A phenylalanine on a loop of the target met both helices of a 67-residue minibinder. That target was the bacterial [ribosomal protein bS18]-alanine N-acetyltransferase. Every structure and binding outcome here was predicted from a model of the interface, and none was measured.

The target sequence: MTEVIAIRALEADDLDEMMKIEQLAHEFPWSEATLGSCFGRFYRALGLYLGPELQGFCLLQVLFEEATLMNICIAPAAQGQGLGRQLLQAAIELLKETGVERLLLEVRVGNAAAIALYRRLGFIETGSRADYYQAKEGREDALLMELSLHSS

The starting binder, our first parent: LEHLIMEVPDPAALSPRLQRLYADYREFSRLRIRIMENDPGKRNIGITQIERARREFQRRVAAEAAQ

A model of the two together, with the target as the first chain:
């Protein structure tokens, strides 16, 4: 039986549950202080639930008419079911509804699955930054990508 | 890191709209610096965000100066 998928806004009170997922999903997780700093007037947070359980989240930062996907993750046990795509699509729709014109992101060049997903959603590559991310040995480059949210 | 945040010499000379955008730009950028200080592995992301915010604010200042 497939559990009901719900996507809804997260607030600062959800931080503890978000940290559990962050720590499981990322090799180099954000600190609690960093994650907690992404609430307030410049931020939007969406959570993905399977039944009563939070299984993923994304954090958007919005300034003027630009948004940045600051963080997105799905709990490892829930990965492989297209949930990341559904969560990102919901974020895109939220941004369009509020008049945001572009969604920007950075992604590890080695994250082929994420890059493939972003391309399928219409993101295009706009550049790269060398040695951008922490890695097991040294650092890893970032690929910069952008999605136009213009309706016309 | 504070040097990444552009300062306008006379903010009161900006239009009321630009004064609000300037306040938003500075608050946003200051928050990014705090994140970078708390999580050094995210420093490059924070720098990128501040650079983009500065560029966008400057574009709007230029547009209003051009009439």
């Amino acid at each position: 039986m497939t559990e009901v998928i719900a996507i809804r806004a997260l607030e600062a009170d959800d931080l503890d549950e978000m940290m559990k997922i962050e720590q499981l999903a990322h090799e180099f997780p954000w600190s609690e202080a960093t994650l907690g700093s992404c609430f307030g007037r410049f931020y939007r947070a969406l959570g993905l639930y399977l039944g009563p359980e939070l299984q993923g989240f994304c954090l958007l930062q919005v300034l003027f008419e630009e948004a940045t996907l600051m963080n997105i993750c799905i709990a490892p046990a829930a990965q492989g079911q297209g949930l990341g795509r559904q969560l990102l699509q919901a974020a895109i729709e939220l941004l369009k509804e509020t008049g945001v014109e572009r969604l920007l992101l950075e992604v590890r060049v080695g994250n082929a699955a994420a890059i493939a997903l972003y391309r399928r959603l219409g993101f295009i590559e706009t550049g790269s930054r060398a040695d951008y991310y922490q890695a097991k040995e040294g650092r890893e480059d970032a690929l910069l990508m952008e999605l136009s949210l213009h309706s016309s | 890191l504070e040097h990444l945040i552009m300062e306008v010499p006379d903010p009161a000379a900006l239009s009321p709209r630009l004064q609000r955008l300037y306040a938003d730009y500075r608050e946003f950028s200051r928050l990014r610096i705090r994140i970078m200080e708390n999580d050094p592995g995210k420093r490059n992301i924070g720098i990128t965000q501040i650079e983009r915010a500065r560029r966008e604010f400057q574009r709007r200042v230029a547009a209003e100066a051009a009439q």

Helix 1 of the binder lay against target R41, F42 and L63, while helix 2 reached from target Y132 to that loop phenylalanine, F64. Each mutant was compared with its parent, the best design up to that point.

## F28L+I45F

With F28L+I45F, predicted affinity held steady, and the parent stayed. In helix 1, leucine reached the same target residues as phenylalanine had: F42, Q61 and L63. In helix 2, the new ring at 45 traded target Y132 for W30 and M70, apparently an even exchange of hydrophobic partners.

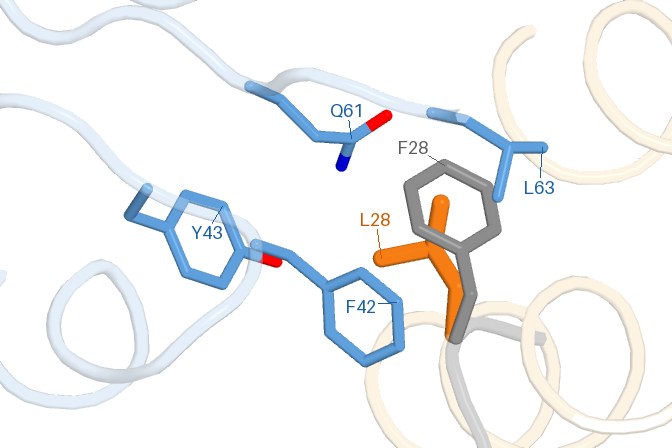
Binder edit F28L is shown with the old side chain gray, the new one orange, and target F42, Y43, Q61 and L63 blue. Each close-up shows one of several predicted models, with close polar atoms joined by dashes; the discussion ignores those that don't recur across predictions.

## F28L+L31F+I35N

Predicted affinity fell with F28L+L31F+I35N, all in helix 1. In the parent, L31 grazed target Y43, and I35 rested on target T34 and S37. The mutant could not be placed reliably, so crowding at 31 and lost nonpolar packing at 35 remained only possible explanations.

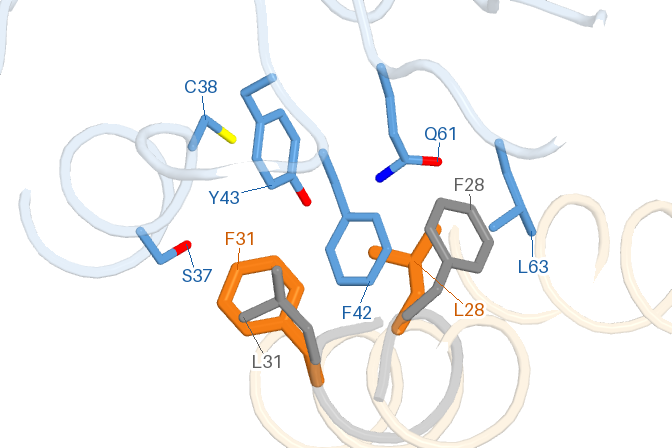
Binder edits F28L+L31F appear with target S37, C38, F42, Y43, Q61 and L63.

## D39F+Q49L

D39F+Q49L was predicted to be damaging. Binder loop residue D39 had only skimmed the target, whereas Q49 in helix 2 had hydrogen-bonded to target T68 and lain against M70. A leucine side chain cannot make that bond, a plausible cost, though no dependable pose emerged and the edits were not separated.

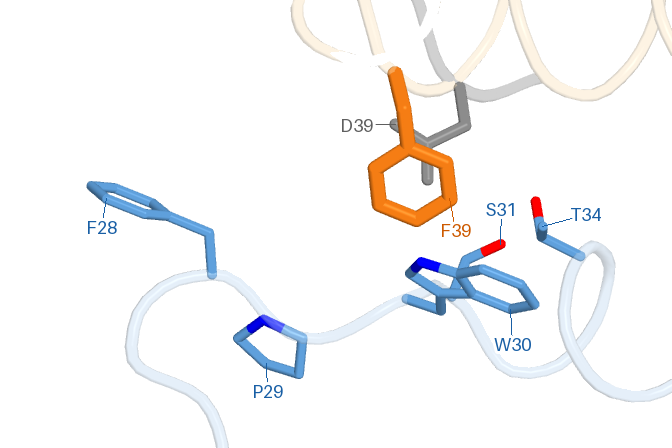
Binder edit D39F is drawn beside target F28, P29, W30, S31 and T34.

## L21H+E51D

L21H+E51D was predicted to be tolerated, but was not carried forward. Histidine in helix 1 leaned on target F64 as leucine had. The shorter acid in helix 2 lost its salt bridge to target R129, perhaps offset by a new one between binder R17 and target E65.

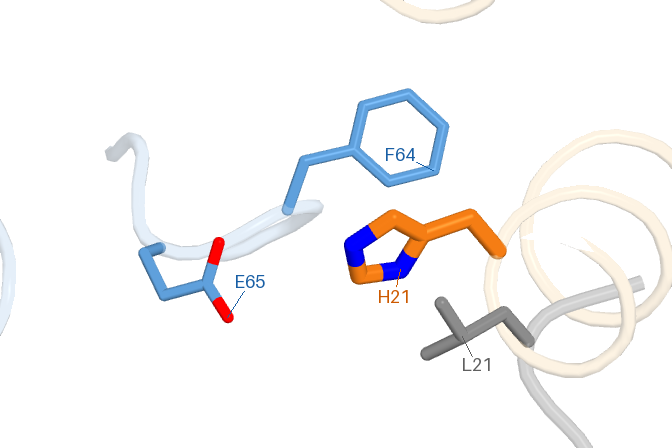
Binder edit L21H is shown with target F64 and E65.

## R20K+D24P

For R20K+D24P, predicted affinity decreased. Binder R20 had no lasting partner, but D24 had paired with target R41 and touched target F42. Proline removed that charge and, lacking a backbone amide hydrogen, may have disturbed helix 1. The mutant's pose was too uncertain to check this.

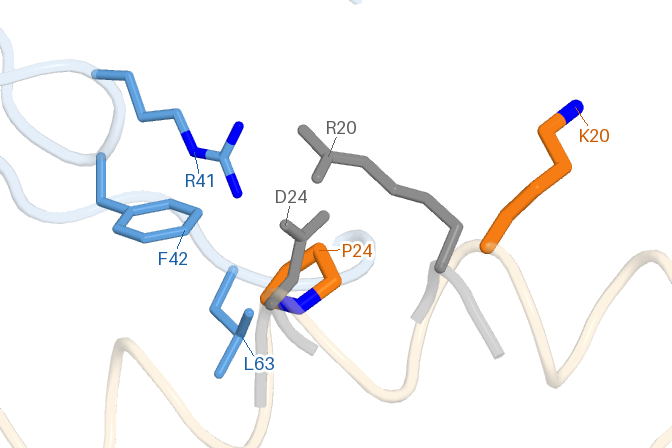
Binder edits R20K+D24P appear with target R41, F42 and L63.

## M6P+R32H

M6P+R32H left predicted affinity about the same, and the parent was retained. Binder loop position 6 made no persistent target contact before or after. In helix 1, R32 had brushed target Y43, Q61 and M70; histidine hydrogen-bonded to Q61, with no evident net benefit.

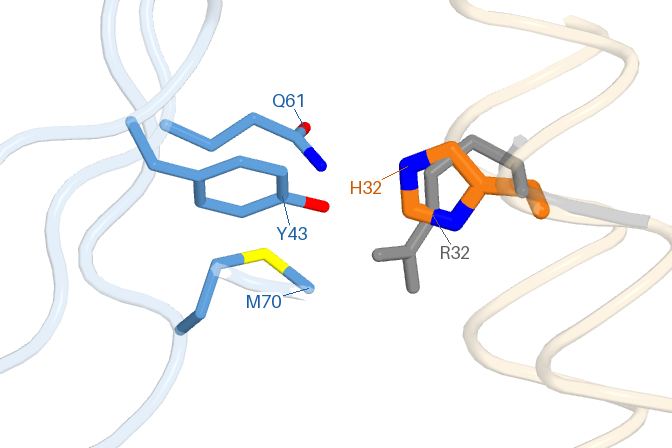
Binder edit R32H is drawn with target Y43, Q61 and M70.

## K42L+I45F

Predicted affinity rose sharply with K42L+I45F, and this mutant became the parent. The binder's loop lysine had touched target W30 and hydrogen-bonded to the backbone of target F28. Now the binder shifted, setting L42 against target A33 and T34, while position 45 left target Y132 for T34 and C38. Binder Y25 also reached target F64, and binder R17 paired with target E65.

Recall that I45F had brought no gain alongside F28L. Hydrophobic side chains at both 42 and 45 may have favored the new seating, but K42L was never tested alone.

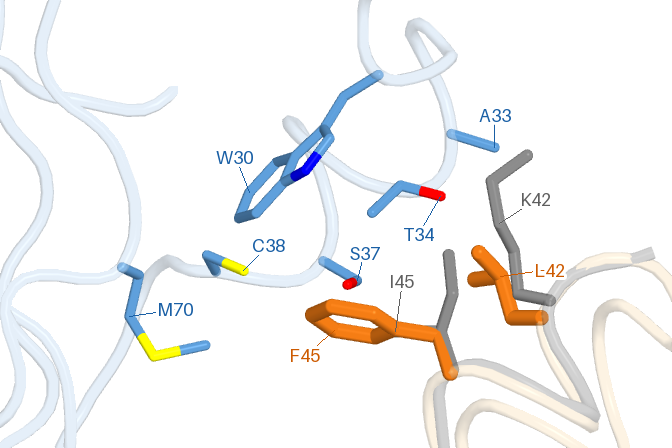
Binder edits K42L+I45F appear with target W30, A33, T34, S37, C38 and M70, the old binder overlaid on the new pose.

## R17K+E27W+F45T

R17K+E27W+F45T was expected to reduce affinity greatly. In the parent, R17 and E27 formed salt bridges with target E65 and R41, respectively, and F45 covered target T34 and C38. Lysine preserved its position's charge, so losing the acid and the ring seemed the likelier causes, although no trustworthy pose was available.

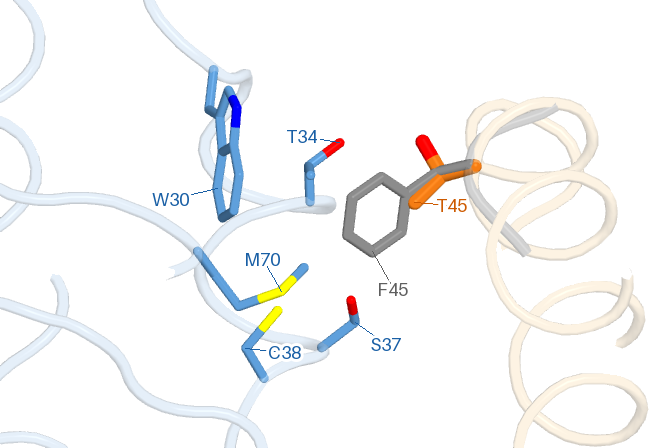
Binder edit F45T is overlaid on the parent's pose, with target W30, T34, S37, C38 and M70.

## R17N+R55D

Predicted affinity hardly moved with R17N+R55D, so neither edit was kept. Binder position 17 lost its salt bridge to target E65, but binder R20 took over that partner. In helix 2, R55D removed a positive charge near target R129; any relief may have been balanced by binder R60 losing its packing against target F64 and E66.

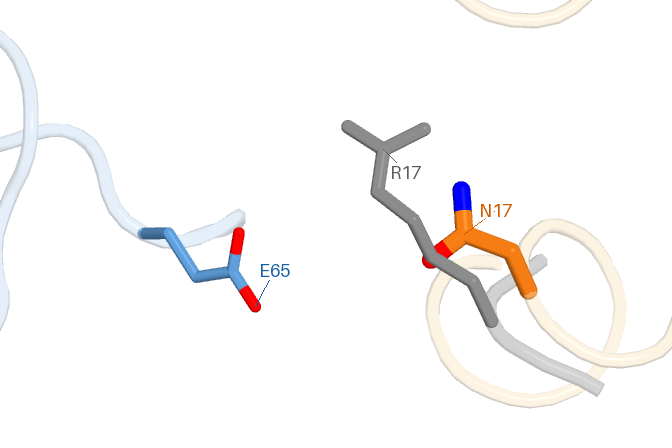
Binder edit R17N is shown with target E65.

## L21W+L42F

L21W+L42F was expected to enhance affinity, and both edits passed into the parent. Tryptophan kept the contact with target F64 and extended to E65. In the binder's loop, phenylalanine added target S37 to A33 and T34. The larger rings plausibly covered more surface, though neither could be credited separately.

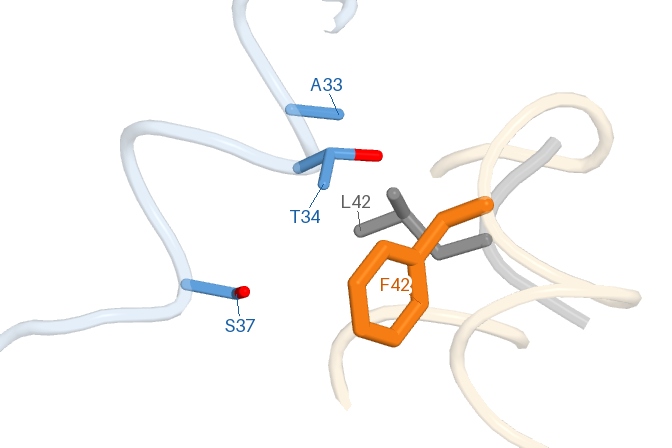
Binder edit L42F appears with target A33, T34 and S37.

## F28L+F42L+A53S

With F28L+F42L+A53S, predicted affinity decreased. The binder moved, L28 lacked the ring's contact with target Y43, and loop position 42 left target A33, T34 and S37 for W30. Position 53 in helix 2 stayed at the fringe of target L63 and F64. Binder Y25 also lost target F64, so the cost may have come from the broader rearrangement.

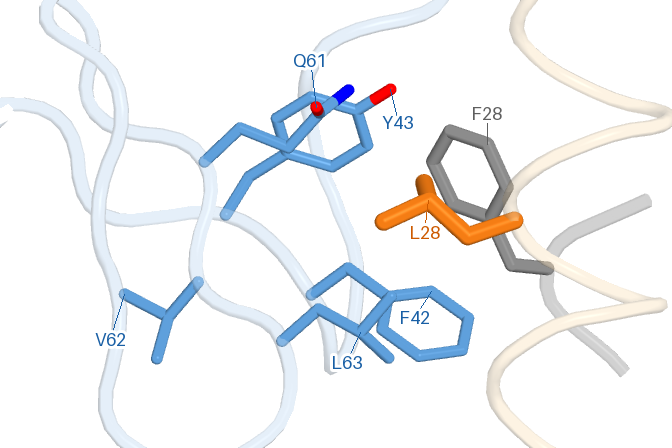
Binder edit F28L is drawn with target F42, Y43, Q61, V62 and L63.

## F28L+R60H

Predicted affinity fell steeply for F28L+R60H. Although the pose changed, binder L28 kept all of the phenylalanine's partners. In helix 2, histidine still touched target F64, but replaced arginine's salt bridge to target E66 with a hydrogen bond to E65. A shorter, mostly neutral side chain probably suited this acidic loop less well, though a contribution from F28L could not be excluded.

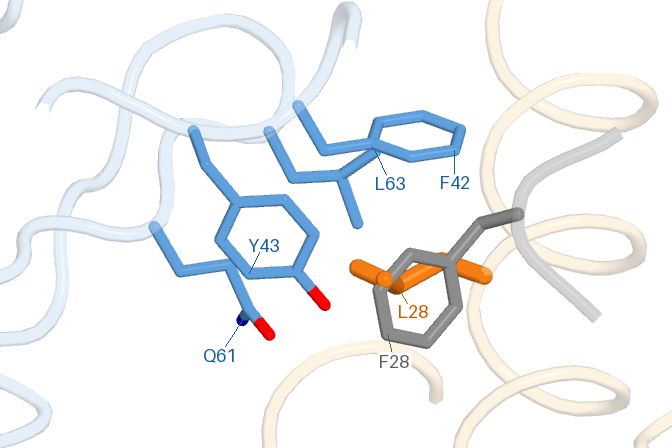
Binder edit F28L is shown beside target F42, Y43, Q61 and L63.

## W21D+R32N+E56L

W21D+R32N+E56L was predicted to be advantageous and became the parent. In helix 2, E56 had touched target F64 while holding its negative charge near target E66. With the binder repositioned, leucine lay against target F64, E65 and E66, presumably adding packing while relieving repulsion.

In helix 1, position 32 exchanged hydrogen bonds to target Y43 and the S37 backbone for one to Q61, and the small D21 still reached target F64. The gain belonged to the three edits as a set.

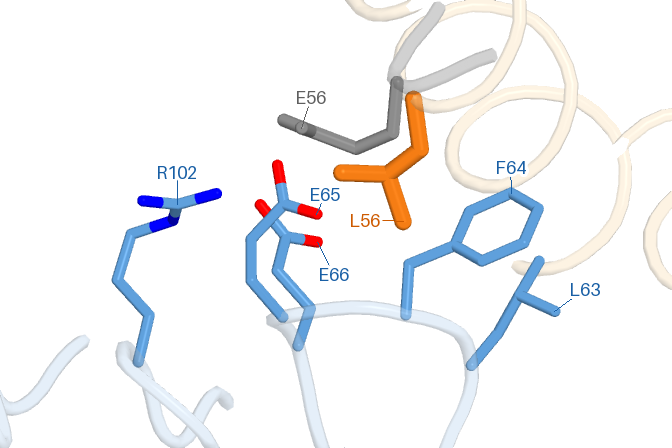
Binder edit E56L appears with target L63, F64, E65, E66 and R102, the old binder overlaid on the new pose.

## F28L+L31N+F42L

F28L+L31N+F42L was predicted to be tolerated, without displacing the parent. Binder L28 kept its partners, N31 loosened from target F42 and Y43, and binder L42 held target W30 but released T34. Binder I35 picked up T34, perhaps compensating. In this parent, then, the rings at 28 and 42 appeared replaceable.

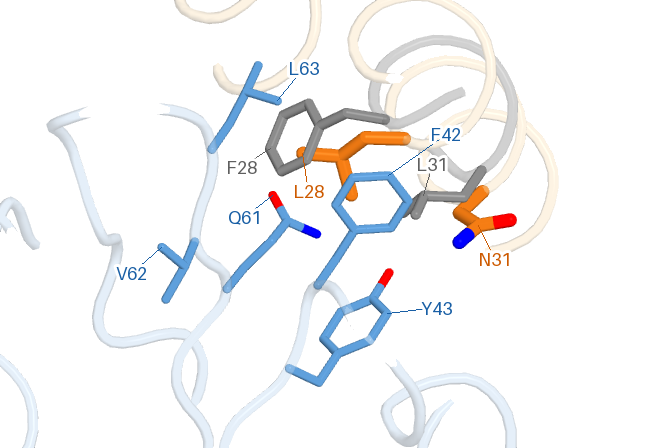
Binder edits F28L+L31N are drawn with target F42, Y43, Q61, V62 and L63.

## L31Q+R59E

Little changed in predicted affinity with L31Q+R59E, and the parent stood. Glutamine kept target F42 but lost Y43. In helix 2, R59 had paired with target E65 while sitting near the positive target R102. Glutamate escaped that repulsion but faced a like charge in E65, suggesting that neither charge fully suited this mixed patch.

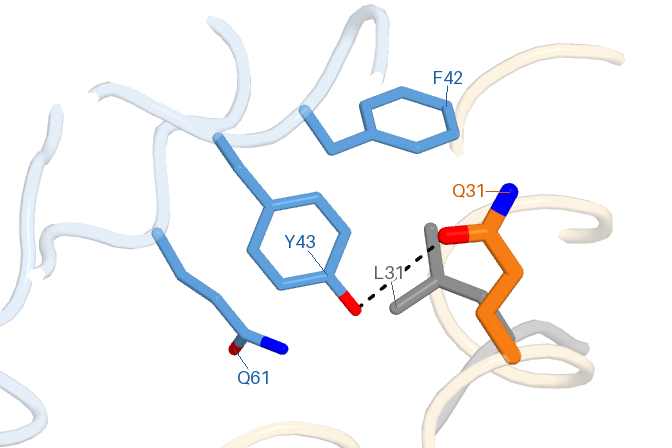
Binder edit L31Q is shown with target F42, Y43 and Q61.

## N44L+L56P

N44L+L56P was expected to reduce affinity. Binder position 44 stayed on target Y132, while proline at 56 retained target F64 and E66 but lost E65. These modest contact changes explained little; strain from a proline within helix 2 was a reasonable suspect.

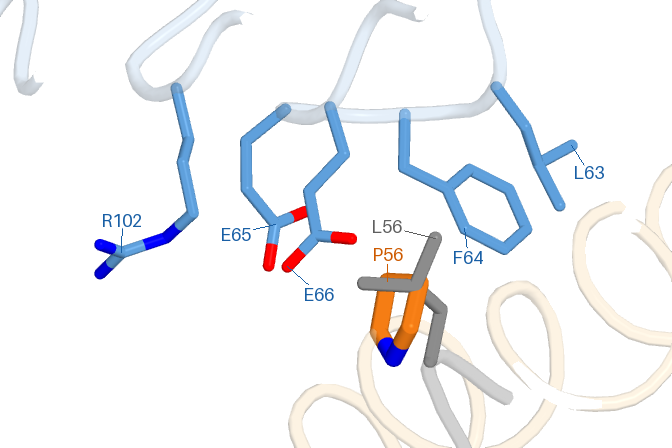
Binder edit L56P appears with target L63, F64, E65, E66 and R102.

## What the predictions favored

The best design overall was the W21D+R32N+E56L mutant. It differed from the start by L21D+R32N+K42F+I45F+E56L, with far higher predicted affinity and a confidently modelled interface.

Its sequence: LEHLIMEVPDPAALSPRLQRDYADYREFSRLNIRIMENDPGFRNFGITQIERARRLFQRRVAAEAAQ

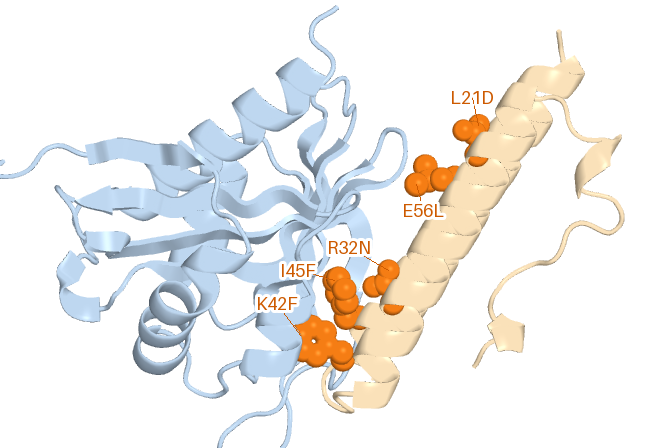
The whole final complex is shown with the target pale blue, the binder pale orange, and side chains differing from the start as orange spheres.

Around target F64 and its acidic neighbors, the predictions favored a binder with nonpolar leucine at 56 and a long, positive arginine at 60, while position 21 accepted varied chemistry. Along helix 1, they favored keeping acids at 24 and 27 opposite target R41, and a hydrophobic residue at 28 against target F42 and L63.

The best design also placed hydrophobic side chains at binder 42, against target W30 and T34, and at binder 45, against target Q61, T68 and M70. Nearby, binder N32 and Q49 supplied amide hydrogen bonds to target Q61, with Q49 also bonding to target T68.

The warnings all came from combined edits, so each was an inference. The predictions favored avoiding proline within either helix, loss of the acids facing target R41, a small polar residue at binder 45, a nonpolar one at 49, and histidine in place of arginine at 60.